# Reviewing a minibinder for UPF0301 protein CPn_0139

The starting design was a helical minibinder of 67 residues, modelled against the UPF0301 protein CPn_0139/CP_0633/CPj0139/CpB0140. Nothing was tested at the bench: all structures and outcomes here were computed.

Target sequence: MKIPYARLEKGSLLVASPDINQGVFARSVILLCEHSLNGSFGLILNKTLGFEISDDIFTFEKVSNHNIRFCMGGPLQANQMMLLHSCSEIPEQTLEICPSVYLGGDLPFLQEIASSESGPEINLCFGYSGWQAGQLEKEFLSNDWFLAPGNKDYVFYSEPEDLWALVLKDLGGKYASLSTVPDNLLLN

Starting binder: SDEELERQLRSAIQEVAESEGDLSDEGLAAAIELMFAGRASDNPELRRLGEELQREIGEAIALAYQQ

Modelled complex:
Amino acid sequence: MKIPYARLEKGSLLVASPDINQGVFARSVILLCEHSLNGSFGLILNKTLGFEISDDIFTFEKVSNHNIRFCMGGPLQANQMMLLHSCSEIPEQTLEICPSVYLGGDLPFLQEIASSESGPEINLCFGYSGWQAGQLEKEFLSNDWFLAPGNKDYVFYSEPEDLWALVLKDLGGKYASLSTVPDNLLLN
Amino acid sequence: SDEELERQLRSAIQEVAESEGDLSDEGLAAAIELMFAGRASDNPELRRLGEELQREIGEAIALAYQQ
């Protein structure tokens, strides 16, 4: 199976090199939400808060199997919540990151989409990851990050703790070999 | 009632602030649920308390990143 080429651009995934073995970015997969000459920002997809809250907190009725996933999007402005979702009916100021993956919406919008039994996938991210102008390019040239194409299935993957290894395996070749290295062996 | 929710919100704000980032998953989930209840309220004071709880949750998460 062959993954399409990815570029350093909005909608791509940044996959942390195994050599990043400390801090919030170790084994992280970041959805790049903005990339320009002025800088970049992204949301870590696979550092979840260890729980999901049922969308019925918004509806006063029991709804089946739809959950809001809470994520640590990164270390900057952790009091900011960002809504990442797959709903195609979007308010103004909502940004399409890649097909079927949108960033934006306010609390009334969240309540509306969470109340639908067949509602979209929803990630609420606290904080974000940011790069000043030129910084991400330098980190990429230093092999801190590998690139993969973003898509709905990765962004909302049901097992976030397995996402890093999954994306590396799907990239194939030397990347697949890296997916099997335990992080404690890299720490020596 | 609004009075009960206000008491719960004020208690959660204090508990999260005093935790210094050391909250159980259950405690954090409960705080997030209260934050949403406050922010969704028709009562402006409860909305303001929900926003304050959100700030405390964010600071607690930021502290956890530093550990």

The binder sat on a largely hydrophobic surface. On its second helix, D25, L28, A29 and I32 gathered around target F51, E33 touched target I53, and M35 met target M81. Binder F36 reached in among target F58, F70, M81, L107 and L110.

On the third helix, Q54 hydrogen-bonded to the backbone of target N79, while I57 and I61 covered target F126. Binder Y65 lay against target V24, M72, G74 and P75. Each trial was compared with the best design so far, called the working design.

## Trial 1: D25→T

With D25→T, the binder's predicted hold on the target loosened. The aspartate had rested on target F51, whereas the threonine hydrogen-bonded to the backbone of target Q77 and A78 in a shifted pose. Binder L28, A29 and I32 all left F51, a loss the new bonds apparently could not repay. D25 was retained.

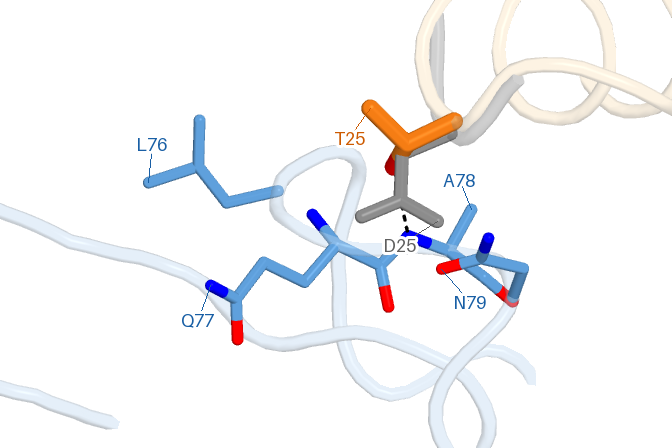
D25→T near target L76, Q77, A78 and N79, with the old binder laid onto the new pose, the old side chain gray, the new one orange and target residues blue. Only one of the repeated predictions is pictured each time, with dashes for its possible hydrogen bonds; the text follows the consensus of the predictions, so the two can differ.

## Trial 2: R55→D

Against the working design, R55→D raised predicted affinity. The arginine on the third helix had only grazed target N79, but the aspartate formed a hydrogen bond with it. A short carboxylate probably suits this spot because it can accept a bond without immobilizing a long, flexible chain. The edit was carried forward.

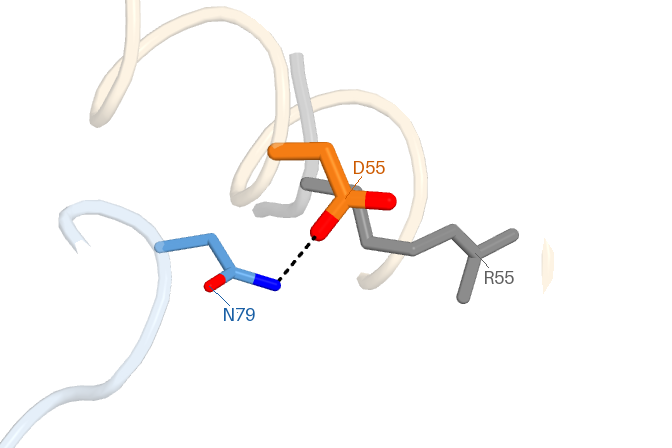
R55→D beside target N79.

## Trial 3: R39→M + D55→F

The binder with R39→M + D55→F was predicted to underperform the working design. Binder M39 settled on target M81, which the arginine had hardly reached, while F55 leaned on target N79 without the aspartate's hydrogen bond. Binder I32 also lost target I53, and F36 lost target I57. The missing bond is a plausible cause, but the edits were not separated, and both were dropped.

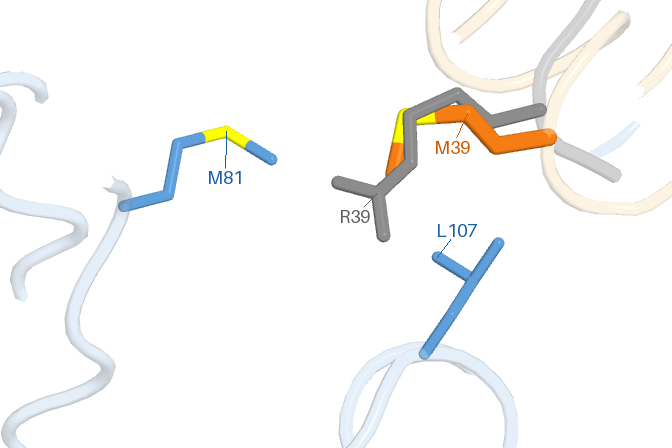
R39→M with target M81 and L107.

## Trial 4: F36→L + Y65→E

Given F36→L + Y65→E, the target was expected to find the binder a looser partner. The leucine kept target F70, M81 and L124 but no longer reached I57, F58, L107 or L110. The glutamate touched only target M72, giving up the tyrosine's contacts with V24 and K47. The pose shifted, and binder L28, A29 and I32 came off target F51 while making way for some new contacts nearby. An underfilled pocket may have contributed, though neither edit can be blamed alone. Neither was kept.

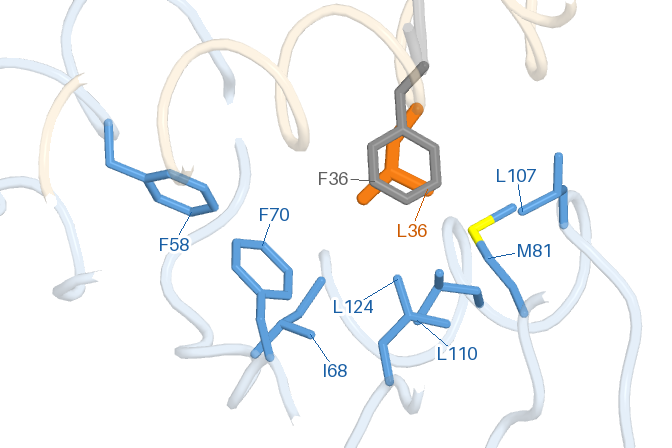
F36→L among target F58, I68, F70, M81, L107, L110 and L124.

## Trial 5: I32→Y + I57→N

With I32→Y + I57→N, the modelled hold loosened drastically, and the binder could not be placed reliably. Binder I32 had fitted between target F51, I53 and F70, and binder I57 had covered target F126. Tyrosine may be too bulky for the first site and asparagine too polar for the second, but either could explain the result. Both isoleucines stayed.

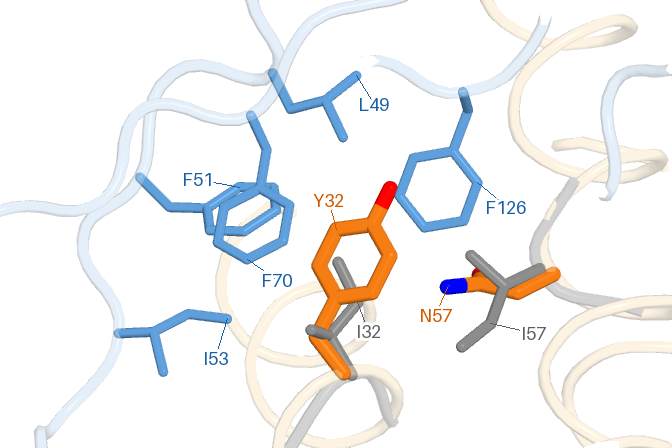
I32→Y + I57→N laid onto the earlier design's pose, with target L49, F51, I53, F70 and F126.

## Trial 6: A29→N + A40→G

Relative to the working design, A29→N + A40→G sharply lowered predicted affinity. Binder N29 kept the contact with target F51 and added a hydrogen bond to the backbone of target E52. Position 40 skimmed target L107 before and after, losing only a faint touch on Q111. These contacts do not explain so large a loss, although both substitutions favor a helix less than alanine does. The pair was discarded.

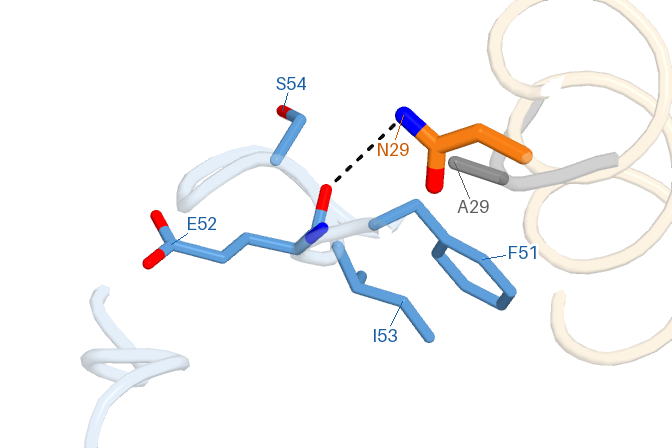
A29→N beside target F51, E52, I53 and S54.

## Trial 7: Q54→M

The binder with Q54→M fell short of the working design in predicted binding. Methionine still lay against target M81 but could not reproduce the glutamine's hydrogen bond to the backbone of target N79. Binder I57 also slipped off target F126. The amide probably helps position the third helix, and Q54 was kept.

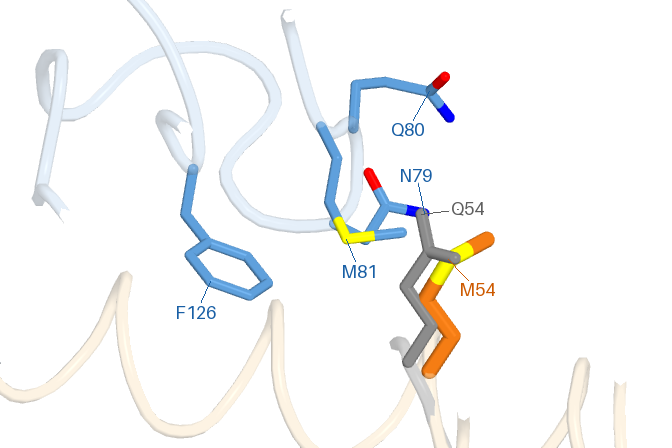
Q54→M with target N79, Q80, M81 and F126.

## Trial 8: A62→L

With A62→L built in, the binder was predicted to be a tighter partner. Alanine had scarcely reached target A78, while leucine rested on both P75 and A78, apparently filling spare room beside that loop. Elsewhere, binder L28 gained target L49 and Y65 lost target V24. L62 joined D55 in the working design.

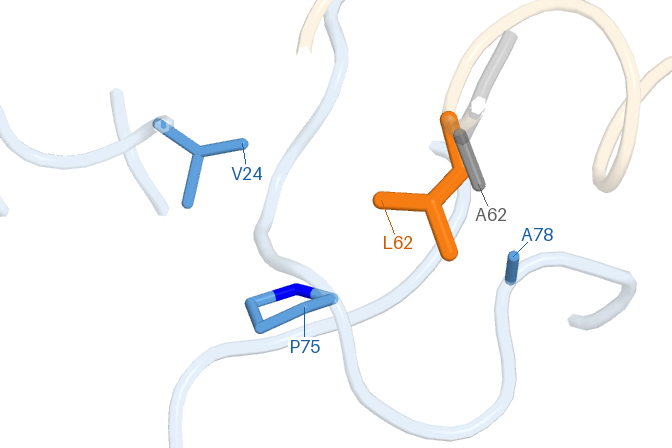
A62→L near target V24, P75 and A78.

## Trial 9: Y65→A

With Y65→A, the computed hold was essentially unchanged. In the working design, this tyrosine near the binder's C-terminus touched target K47 and M72 and hydrogen-bonded to the backbone of T48. Alanine kept only M72. The tyrosine's partners had varied between models, which suggests it was never a firm anchor. With no gain, the edit was not adopted here.

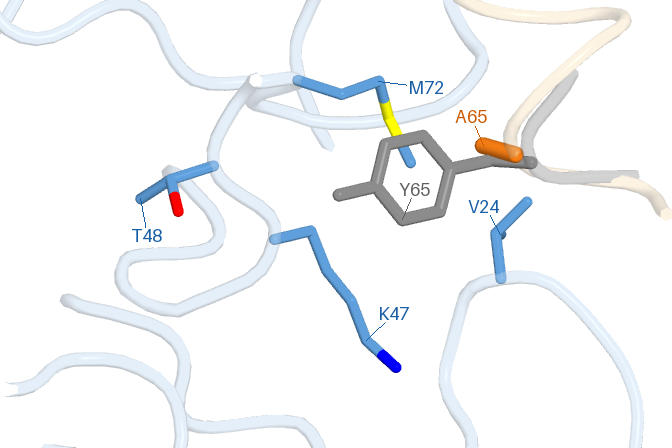
Y65→A with target V24, K47, T48 and M72.

## Trial 10: S24→A

S24→A left predicted affinity at about the working design's level. Neither serine nor alanine, in the loop before the binder's second helix, made lasting contact with the target. S24 remained.

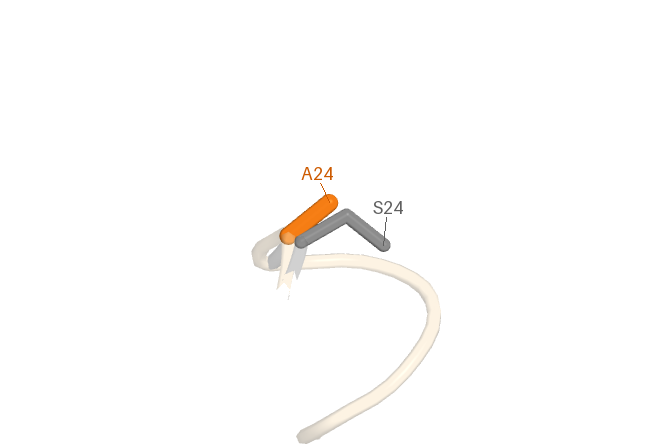
S24→A, with no target residue close enough to be drawn.

## Trial 11: D25→M

The binder with D25→M was predicted to bind far more weakly than the working design. Methionine lay on target F51 just as aspartate had, so the contacts offer no explanation. Aspartate often stabilizes the start of a helix, and losing that effect could account for both this result and the threonine's. D25 again stayed.

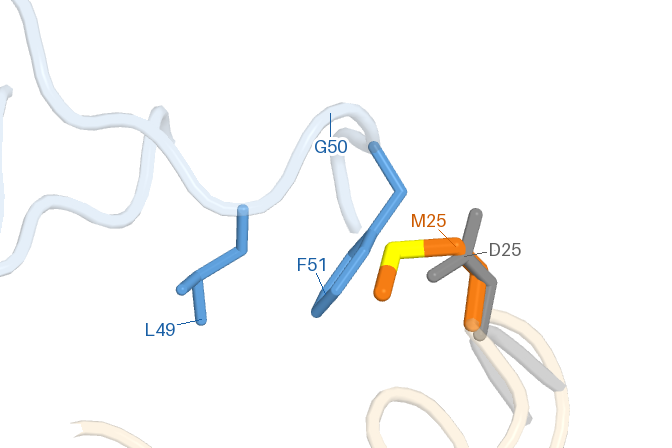
D25→M beside target L49, G50 and F51.

## Trial 12: Y65→L

Given Y65→L, the target was expected to find the binder a looser partner. Leucine spread over target V24, M72, G74 and P75, giving up K47 and the hydrogen bond to T48. Alanine had lost those too without penalty, so the contacts leave the decline unexplained. Broader hydrophobic contact did not help here, and the edit was dropped.

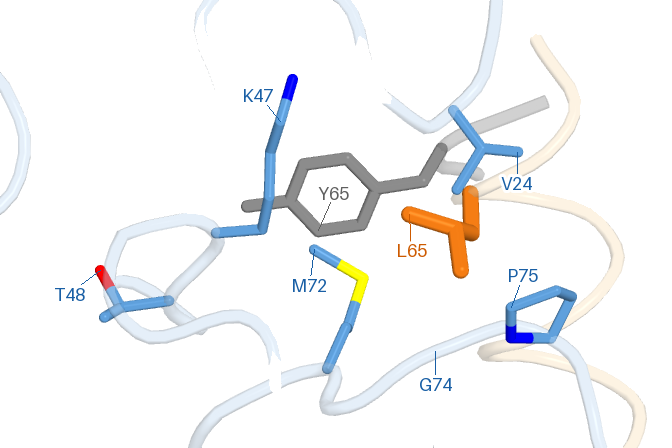
Y65→L among target V24, K47, T48, M72, G74 and P75.

## Trial 13: Q54→M

With Q54→M, now on the binder carrying L62, the predicted hold loosened greatly. Contact with target M81 again survived, and the bond to the backbone of target N79 again vanished. The repeat supports a need for that bond, though it does not show why the penalty grew. Q54 was retained.

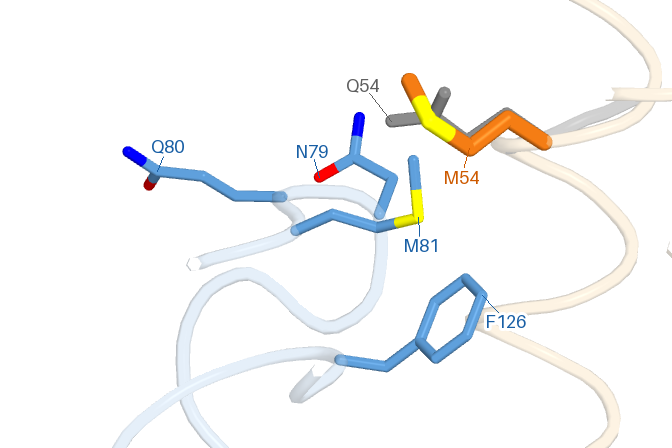
Q54→M with target N79, Q80, M81 and F126.

## Trial 14: L28→A

Against the working design, L28→A lowered predicted affinity steeply and left no dependable pose. The leucine had spanned target L49 and F51. Alanine is probably too short to cover that hydrophobic patch, pointing to L28 as an anchor for the second helix. The leucine stayed.

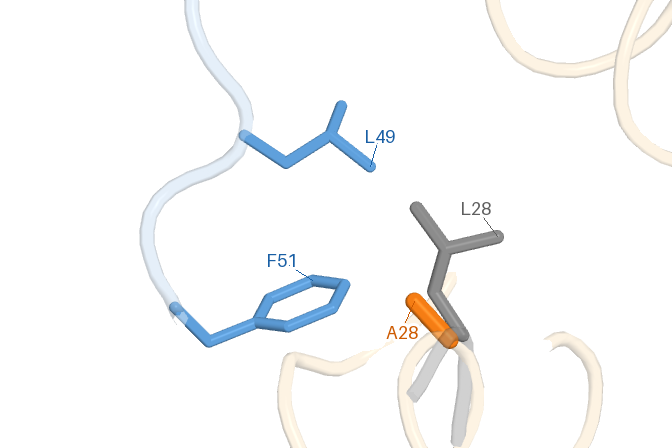
L28→A laid onto the earlier design's pose, with target L49 and F51.

## Trial 15: E33→K + Y65→A

The binder with E33→K + Y65→A was predicted to outbind the working design. Binder K33 kept the glutamate's contact with target I53, lost target I57 and formed a salt bridge with the target's own D55. Binder A65 again touched only target M72, and binder A40 gained target F58. Since Y65→A alone had been neutral on the same design, the charge reversal near an acidic target loop likely supplied the gain. Both edits were kept.

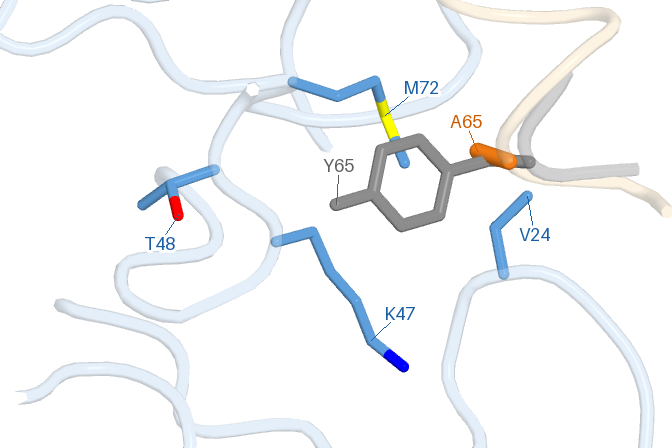
Y65→A with target V24, K47, T48 and M72.

## The final design

The best design carried E33→K + R55→D + A62→L + Y65→A. It was predicted to bind far better than the starting design, with a confidently modelled interface.

Final binder: SDEELERQLRSAIQEVAESEGDLSDEGLAAAIKLMFAGRASDNPELRRLGEELQDEIGEAILLAAQQ

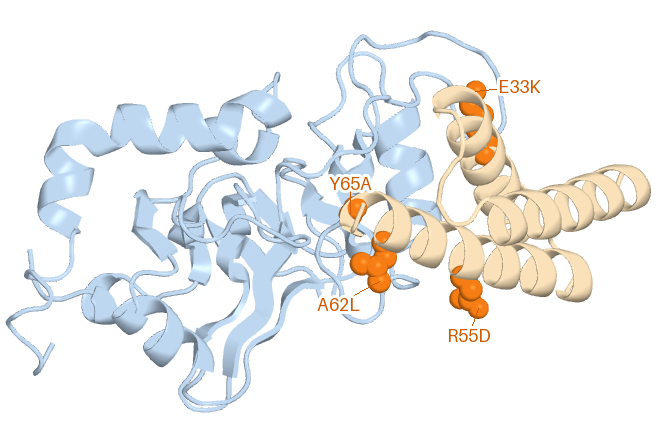
The final complex, with the target pale blue, the binder pale orange and side chains that differ from the start shown as orange spheres.

## What this target wants

The predictions favor a hydrophobic center, with binder L28 on target L49 and F51, and leucine at 62 on target P75 and A78. They also support keeping binder I32 against target F51, I53 and F70, F36 in the pocket around target F70, M81 and L107, and I57 on target F126, although those three were changed only in paired edits. Binder M35 and I61 added hydrophobic contact but were never varied.

Around that center, the models prefer specific polar partners: glutamine at 54 and aspartate at 55 for target N79, and probably lysine at 33 for target D55. Aspartate was favored at binder position 25, and alanine sufficed at 65.

The predictions argue against shrinking L28, replacing D25 or Q54 with methionine, or putting leucine at 65. Paired results also counsel caution about replacing the helical alanines at 29 and 40. Both variants that shifted the second helix off target F51 fared worse, despite the new contacts they made.